# Shaping a minibinder for a Pedobacter DUF1735 protein

The target is a DUF1735 domain-containing protein from Pedobacter, and the sequence used here may be a single domain of it. The site is a set of β-strands and their adjoining loops, offering a mix of hydrophobic side chains, charged groups and exposed backbone.

Target sequence: MRLLQLKKNLFTKIAFMFLVAALTSSCSKDKNNVDDPRAGYPKTVTIEYKVTALSAGLTKLDIRYTNETGADTDLTDQALPFTKTVRKSVAYAESAVVSINSMLPGSAKLEIYVDGKPVASSSPSSQQYLSGIAQYAFH

Starting minibinder, 83 residues long: EKEKTFTFTVDDKGVKSYTAKVDDLETDDGSIYEVPITKTYKNGKTKVTPEPVTIITKKGLYTIKSFEYNPDKNTVTITFKLQ

Predicted starting complex, target first:
């Protein structure tokens, strides 16, 4: 029973799930019901990732971010400040993610912008091994 | 509930991943979510990284707001936020 719902990496390839669109059509005489959370997806957006140092002496970090294909790009010893812009088609509930790792103390700010609007941020801090993540799910 | 926080211990016995159970979040079908956490050692570095997950609930989508690794206690704390 619980095992049937353990699929946690949902890559529901929403672009192929025409049945999801059929479910929304059952709710409306008008095809574009404003209450449908999937309305307007997939859509093409511009995603910007930013990583900046908040502590003195923090000059570089290992950074991972969601790239244009939806896969992760791993950067080792990436100099700060870091910014990266990707343009991609996104599905409902798809995530954009940026994360950091380090064997050094410090504080950093992670930010995600979609079409120029801030959608997620975090400000991790550590006295030993700085790590952190910011995530935004499209909705 | 706009935020939920979970803390668990990550073992140093050479295990590369751990699972955090996220069973306090009500899902539409009663599902329990598991978040894989990877702890690896590379060239004197320790990387502790959760697999990002979006948790679909009756209230909406929960995503990871913050992640913290405490090497002294060997614990990971994950906060989920309702978007």
């Amino acid at each position: 029973m619980r095992l049937l719902q353990l699929k946690k990496n949902l890559f529901t390839k929403i672009a192929f799930m025409f049945l999801v669109a059929a479910l929304t059509s059952s709710c409306s005489k008008d095809k574009n019901n404003v209450d449908d959370p999937r309305a307007g997806y997939p859509k093409t957006v511009t995603i910007e990732y930013k990583v900046t140092a908040l502590s003195a002496g923090l000059t570089k970090l290992d950074i991972r971010y969601t790239n244009e294909t939806g896969a992760d790009t791993d950067l080792t010893d990436q100099a700060l400040p870091f910014t990266k812009t990707v343009r991609k088609s996104v599905a409902y509930a798809e995530s954009a993610v940026v994360s950091i790792n380090s064997m050094l103390p410090g504080s950093a700010k992670l930010e995600i912008y979609v079409d120029g609007k801030p959608v997620a941020s975090s400000s991790p801090s550590s006295q030993q091994y700085l790590s952190g993540i910011a995530q935004y799910a499209f909705h | 509930e706009k935020e939920k926080t979970f803390t668990f211990t990550v073992d140093d016995k050479g295990v590369k991943s751990y699972t955090a159970k996220v069973d306090d979040l009500e899902t539409d079908d009663g599902s329990i979510y598991e978040v894989p956490i990877t702890k690896t050692y590379k060239n004197g570095k320790t990387k502790v990284t959760p697999e990002p997950v979006t948790i679909i609930t009756k209230k909406g989508l929960y995503t990871i707001k913050s992640f913290e690794y405490n090497p002294d206690k060997n614990t990971v704390t994950i906060t989920f936020k309702l978007q």

Every structure and outcome below is computed, and none comes from a binding experiment.

In the starting model, the binder's fourth strand lies against target Asp62, Asn101 and Met103, and the following loop crosses target Ser95, Val97 and Gln135. The binder's sixth strand runs along the target from Tyr129 to Ala137, while its terminal Gln83 reaches target His139. All mutations are in the binder, and each candidate is made from the best design so far and compared with it.

## The sixth strand and the central loop

What happens when p.Asp29Pro, p.Glu34Pro and p.Leu61Lys are combined? Predicted binding is far weaker. Of the original residues, only Leu61 has a firm contact, with target Ala93. The candidate cannot be placed reliably on the target, so there are no new contacts to inspect. A proline within the third strand could disturb the fold, and lysine may suit an alanine neighbour poorly, but these effects cannot be separated.

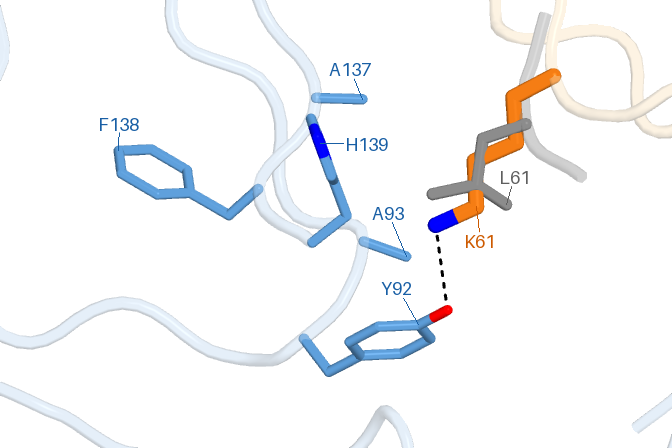
The p.Leu61Lys site, with the old side chain in gray, the new one in orange and target residues, including Tyr92, Ala93 and Ala137, in blue. These views use one predicted model apiece and draw its polar contacts as dashes; some don't hold up in repeat predictions, and the text doesn't count them.

How does the binder fare with p.Tyr33Phe, p.Glu51Phe and p.Ile64Leu? It comes out far behind in the prediction. Originally, Tyr33 rests on target Lys8, Glu51 has no lasting partner, and Ile64 lies against target Ile133 while its backbone hydrogen-bonds to target Gln135. The mutated binder has no trustworthy docked position, leaving the cause unclear.

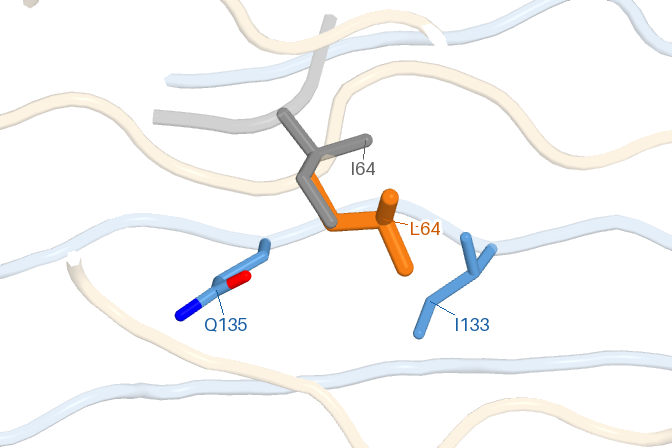
The p.Ile64Leu mutation beside target Ile133 and Gln135.

What does p.Val53Lys do in the central loop? Predicted affinity increases, and this becomes the best design so far. Both residues hydrogen-bond to target Gln135 through their backbone, but the binder shifts. Its Lys47 trades a salt bridge with target Asp62 for one with Asp74, Pro52 meets target Gln135, and Thr54 gives up a hydrogen bond to that glutamine while settling against target Ala93. The benefit therefore seems indirect.

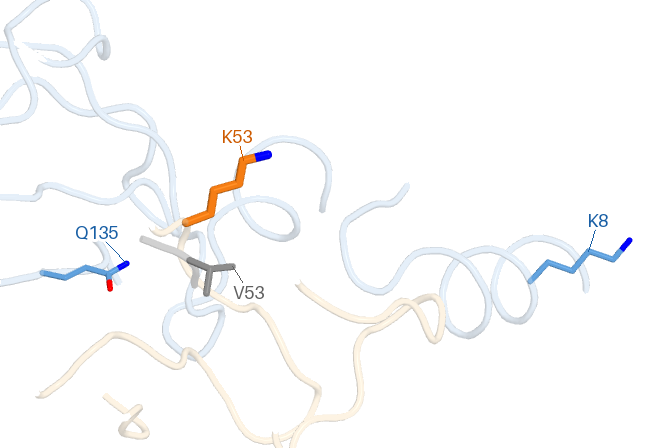
The p.Val53Lys mutation with target Lys8 and Gln135.

With Lys53 carried forward, does p.Phe67Tyr make a difference? Predicted affinity is about the same, so Phe67 stays. The tyrosine keeps the ring's contacts with target Ser131 and Ile133 and adds Gly132. Backbone hydrogen bonds from binder Lys53 and Tyr69 disappear, perhaps offsetting the extra contact.

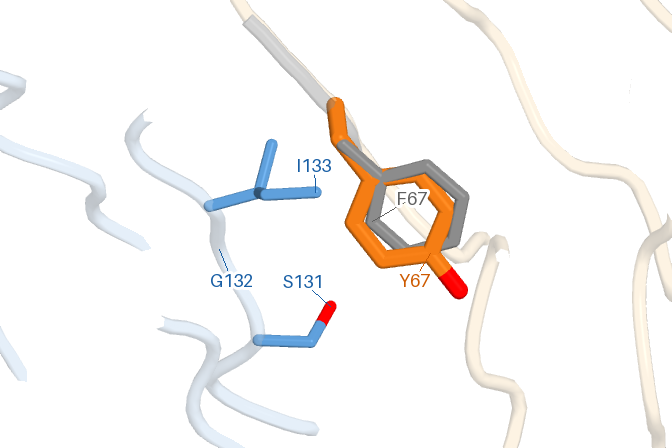
The p.Phe67Tyr mutation against target Ser131, Gly132 and Ile133.

What follows from p.Glu51Gln, p.Leu61Arg and p.Gln83Lys together? The candidate is predicted to bind much more weakly. Position 51 exchanges a salt bridge with target Arg64 for a hydrogen bond to target Asp72. Position 61 leaves target Tyr92, Ala93 and Ala137 for His139, and Lys83 retains none of the glutamine's hold on target Tyr136, Ala137 and His139. Any of these losses could contribute.

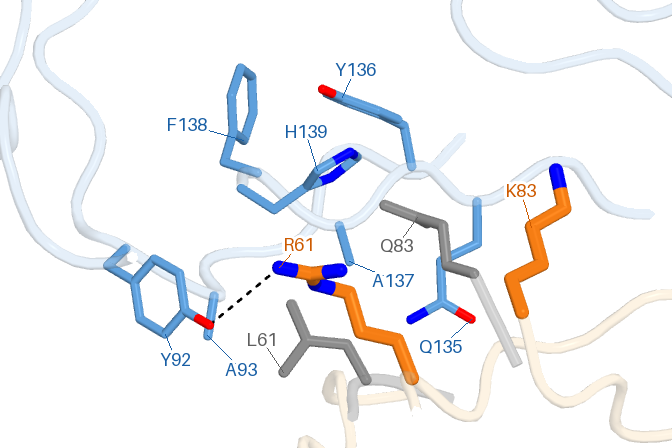
The p.Leu61Arg and p.Gln83Lys mutations near target Tyr92, Ala93, Tyr136, Ala137 and His139.

## Around the charged patch and target Tyr129

How does p.Lys47Arg compare? Predicted binding is essentially unchanged, and the lysine is kept. Arginine preserves the contact with target Asn101 and the salt bridge to Asp74, and its broad charged tip also pairs with target Asp62. The added bridge may bring little because charged groups must shed water to form one.

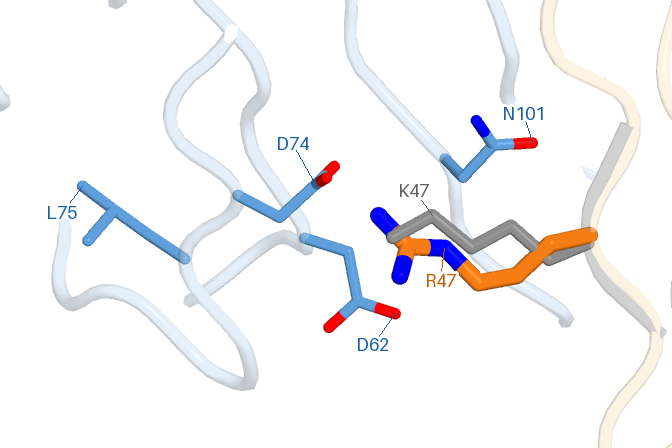
The p.Lys47Arg mutation among target Asp62, Asp74 and Asn101.

What is the effect of removing a hydroxyl with p.Tyr69Phe? The two designs come out about level in the prediction, so Tyr69 remains. Either ring sits against target Tyr129, although the backbone hydrogen bond to target Ser131 is absent with phenylalanine. The hydroxyl appears dispensable here.

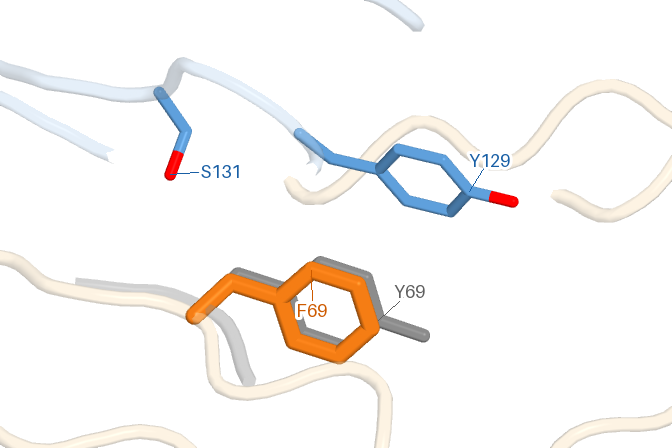
The p.Tyr69Phe mutation next to target Tyr129 and Ser131.

Where does p.Lys53Met leave the design? Predicted affinity is much lower. The backbone hydrogen bond to target Gln135 survives, but the binder moves. Its Lys45 loses a salt bridge with target Asp62, Lys47 switches from target Asp74 to Asp62, and Thr49 parts from target Arg64. Methionine is about as long as lysine, which hints that charge matters more than reach.

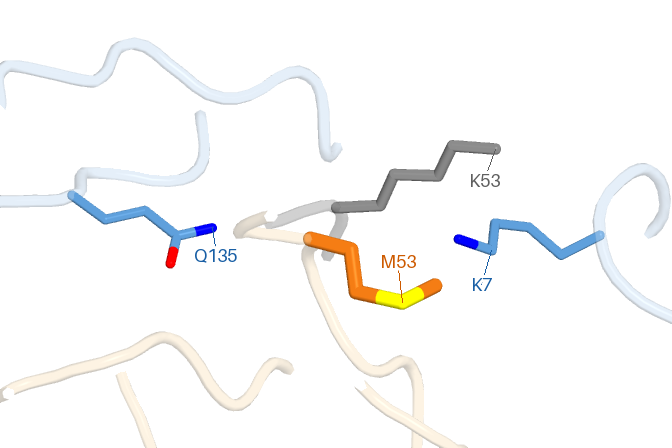
The p.Lys53Met mutation with target Lys7 and Gln135.

And an aromatic ring in that spot, with p.Lys53Tyr? Predicted binding is weaker, so Lys53 stays. The backbone bond again persists, and the binder shifts with the same losses seen for methionine. This time binder Pro50 reaches target Gly132 and Thr54 hydrogen-bonds to target Gln135, which may soften the drop.

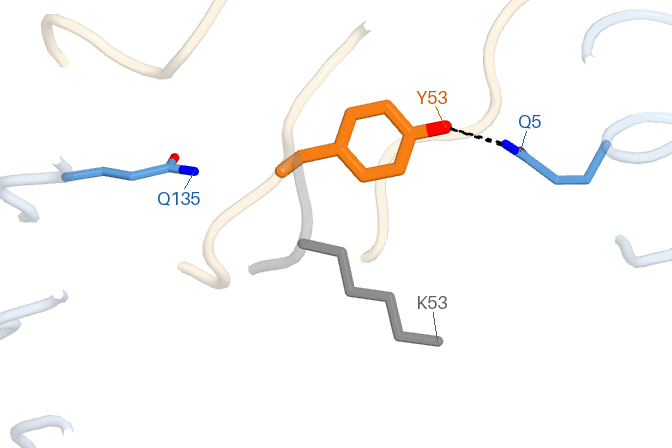
The p.Lys53Tyr mutation with target Gln5 and Gln135.

What do p.Glu51Trp, p.Leu61Arg and p.Phe67Tyr do as a set? Predicted affinity decreases sharply, and no dependable arrangement of the complex emerges. Tryptophan cannot reproduce the salt bridge from Glu51 to target Arg64, and arginine puts a charge where Leu61 meets target Tyr92, Ala93 and Ala137. Since p.Phe67Tyr is neutral alone, the other two are the likelier causes.

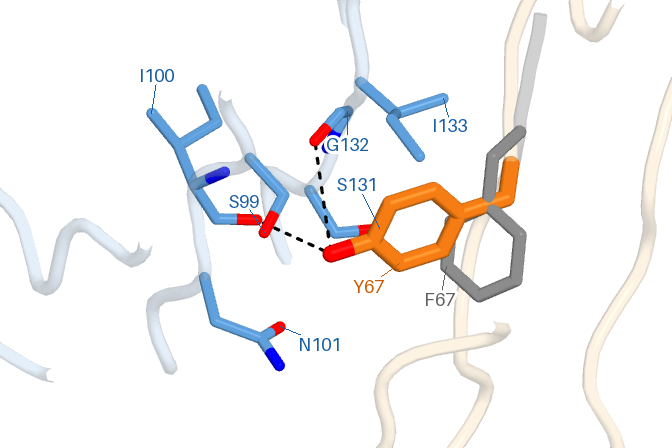
The p.Phe67Tyr mutation near target Asn101, Ser131, Gly132 and Ile133.

How about p.Lys47Leu, p.Thr63Tyr and p.Pro71Ser? This candidate falls far behind in the prediction. Leu47 still touches target Asn101 but cannot pair with Asp74, and Tyr63 keeps target Gln135 while losing Ala137. Ser71 replaces the proline's fit against target Gln128 and Tyr129 with a hydrogen bond to Gln128. Binder Glu51, Ile64 and Phe67 also lose contacts, suggesting a general loosening.

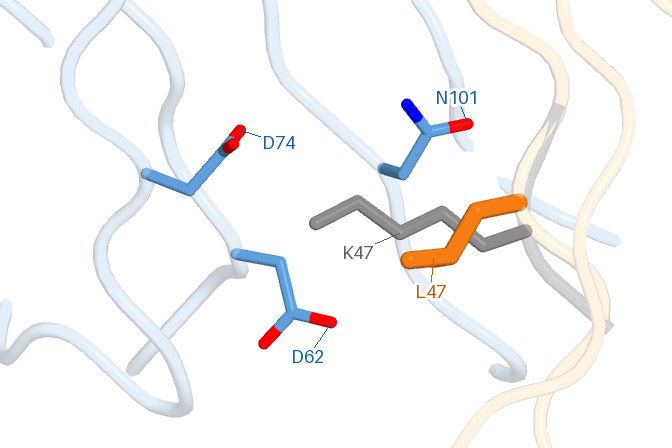
The p.Lys47Leu mutation facing target Asp62, Asp74 and Asn101.

What does p.Glu51Ile do by itself? The binder is predicted to bind more weakly. Glutamate forms a salt bridge with target Arg64, whereas isoleucine only grazes it. Binder Lys45 also loses its bridge to target Asp62, and Lys53 its backbone bond to target Gln135. A negative charge at position 51 plausibly helps align the surrounding interface.

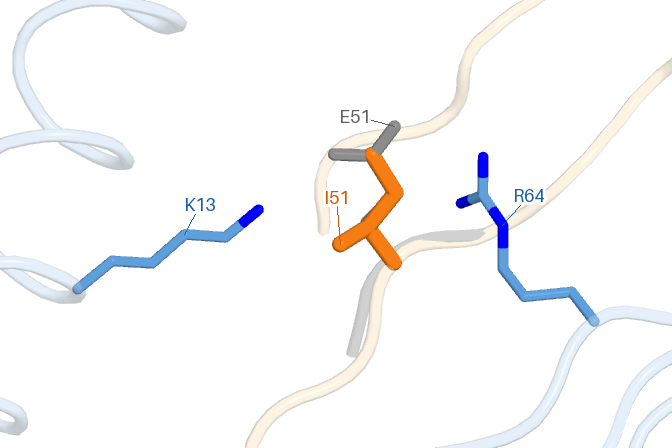
The p.Glu51Ile mutation near target Lys13 and Arg64, with the old binder laid onto the new pose.

How do p.Lys47Arg, p.Pro52Asn and p.Pro71Leu fare together? Predicted affinity is lower. Arg47 bridges to target Asp62 in place of Asp74. Asn52 keeps target Val97 but loses Ile133 and Gln135, while Leu71 keeps target Tyr129 but loses Gln128. The arginine is neutral on its own, so suspicion falls on replacing the prolines, whose rings both stiffen loops and supply contact surface.

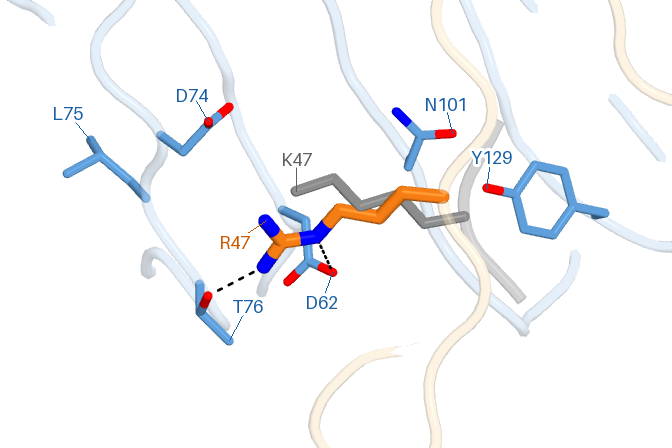
The p.Lys47Arg mutation with target Asp62, Asp74, Thr76 and Asn101.

## The fourth strand and the surface around target Ala93

What comes of p.Val15Ser, p.Asp24Ile and p.Thr46Leu? Predicted binding is stronger, and all three pass into the best design so far. Where Thr46 only skims target Met103 and Tyr129, Leu46 nestles against both and makes a backbone hydrogen bond to Tyr129. Binder Lys45 moves from target Met103 to lie against Asp62 and Thr76. Positions 15 and 24 have no persistent target contact before or after. Leucine's nonpolar fit is the visible explanation, but effects of the other two on the fold cannot be excluded.

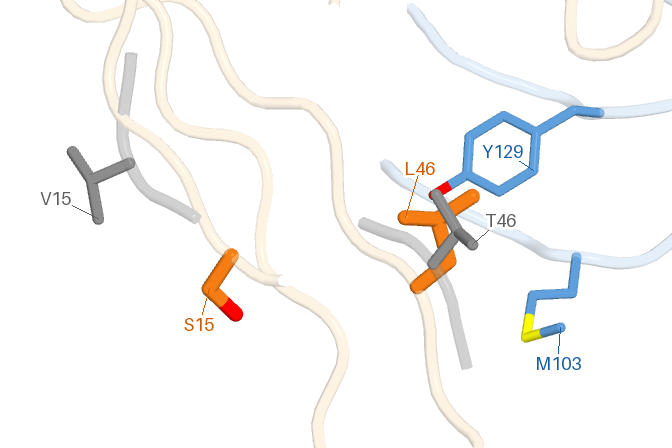
The p.Thr46Leu and p.Val15Ser mutations, shown with target Met103 and Tyr129.

Does trimming a methyl group with p.Thr54Ser change anything? Yes, predicted affinity decreases. Serine keeps the hydrogen bond to the backbone of target Ala93 and the one from its own backbone to target Ser95. It loses threonine's side-chain bond to Ser95 and its close fit with target Ala93 and Ala137. The methyl probably fills space while orienting the hydroxyl.

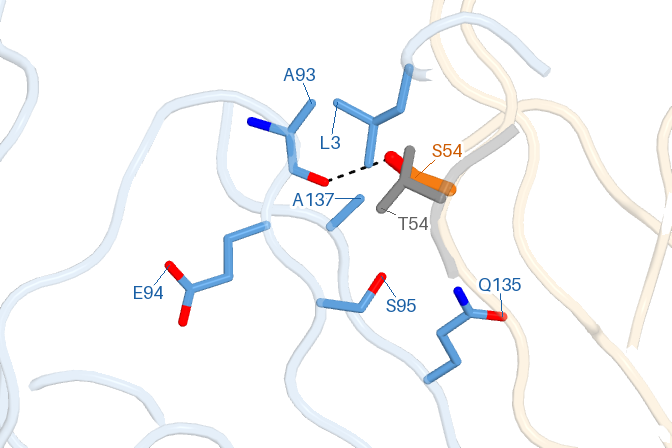
The p.Thr54Ser mutation among target Ala93, Ser95, Gln135 and Ala137.

What if the side chain branches differently, as in p.Leu46Ile? Predicted affinity holds roughly steady, and Leu46 is retained. Isoleucine only brushes target Met103 and Tyr129 and lacks the backbone hydrogen bond. The contacts do not explain the tie, which is a reason not to credit leucine's fit alone for the earlier gain.

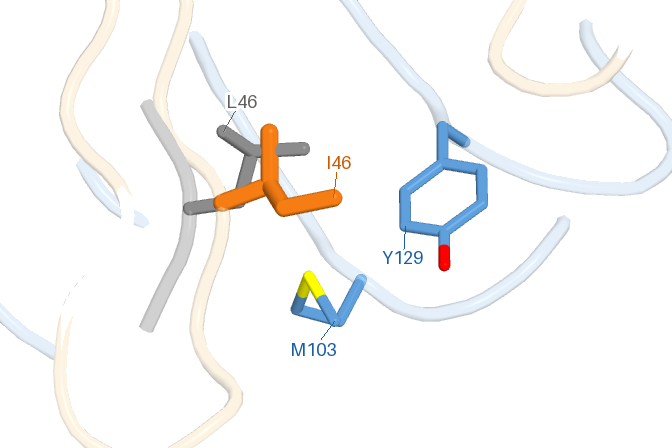
The p.Leu46Ile mutation beside target Met103 and Tyr129.

How does p.Leu61Arg behave alone? Predicted binding is far weaker. Leucine rests on target Ala93, whereas arginine lies along target Tyr92 and hydrogen-bonds to it. Elsewhere, binder Leu46 loses its contact with target Met103 and its bond to Tyr129. A long, charged side chain seems to unsettle this nonpolar spot, consistent with every earlier candidate carrying lysine or arginine here.

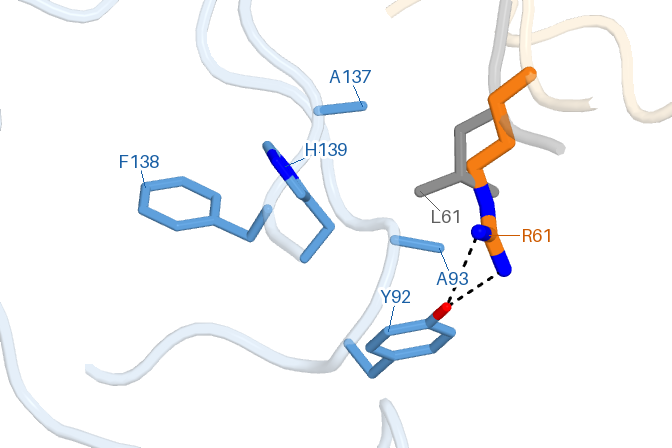
The p.Leu61Arg mutation near target Tyr92, Ala93, Ala137 and His139.

## The C-terminus and the loop over target Val97

What is the result of p.Lys53Glu, p.Tyr69Phe and p.Gln83Arg? Predicted affinity is much lower. Arg83 keeps its hold on target His139 but loses the glutamine's contacts with Tyr136 and Ala137, and Phe69 slips off target Tyr129. Position 53 has only faint contact with target Ser95 and Gln135 in either form. Its earlier sensitivity still makes the charge reversal a suspect, alongside the altered terminus.

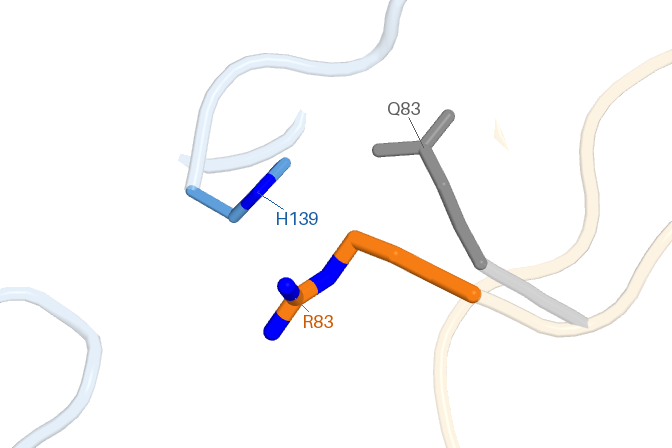
The p.Gln83Arg mutation at target His139, with the old binder laid onto the new pose.

How does the design respond to p.Pro52Lys? It comes out behind in the prediction. Lysine stays on target Val97 and adds a salt bridge to target Asp72, plus hydrogen bonds with target Gly70, Ser95 and Gln135. However, the proline's snug fit with target Ile133 and Gln135 goes, as does the bridge from binder Glu51 to target Arg64. The new polar contacts apparently cannot make up for a compact, rigid ring.

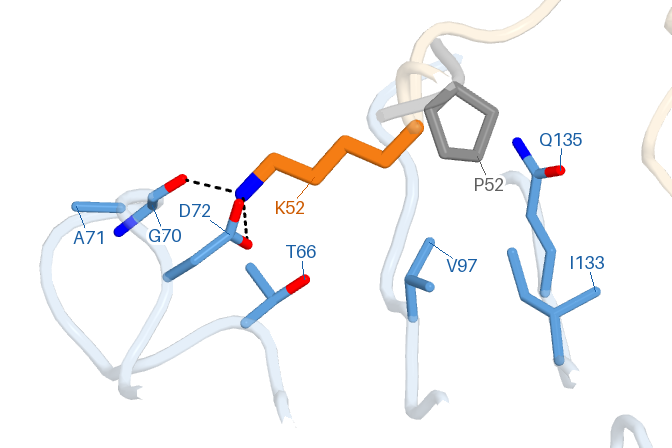
The p.Pro52Lys mutation among target Gly70, Asp72, Val97, Ile133 and Gln135.

## The interface as a whole

The best design overall carries p.Val15Ser, p.Asp24Ile, p.Thr46Leu and p.Val53Lys. It is predicted to bind much more tightly than the starting design, and its interface is modelled with confidence.

Its sequence: EKEKTFTFTVDDKGSKSYTAKVDILETDDGSIYEVPITKTYKNGKLKVTPEPKTIITKKGLYTIKSFEYNPDKNTVTITFKLQ

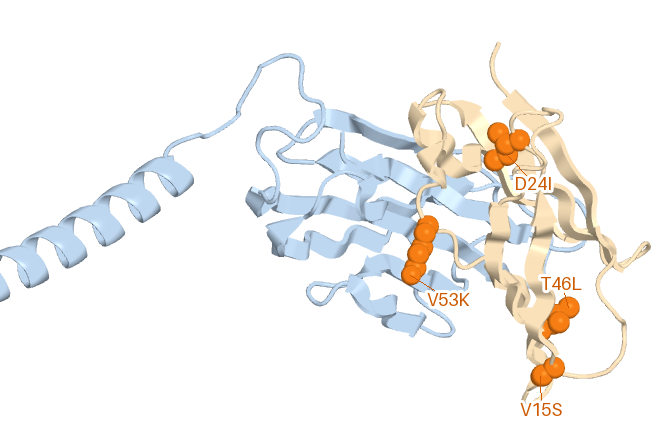
The whole final complex, with the target in pale blue, the binder in pale orange and the side chains that differ from the start as orange spheres.

The predictions favor a binder that combines backbone hydrogen bonds to target Ser95, Asn101, Ser131 and Gln135 with closely fitting side chains. Single mutations give the clearest support to Leu61 against target Ala93, Thr54 between target Ala93, Ser95 and Ala137, and Pro52 over target Val97 and Ile133. They also favor acidic Glu51 opposite target Arg64, and lysine over valine, methionine or tyrosine at position 53, apparently through its influence on how the binder sits.

Other binder positions allow some choice: lysine or arginine at 47 near the target's aspartates, phenylalanine or tyrosine at 67 and 69, and leucine or isoleucine at 46. Ser15 and Ile24 are favored only as a package with Leu46. Thr63, Ile64, Pro71 and Gln83 look worth keeping, though that evidence comes only from combined mutations.

Above all, the predictions argue against a positive charge at binder position 61. They also disfavor removing the charges at 51 and 53, shrinking Thr54, or trading Pro52 for a flexible polar residue, even one that makes new bonds to the target.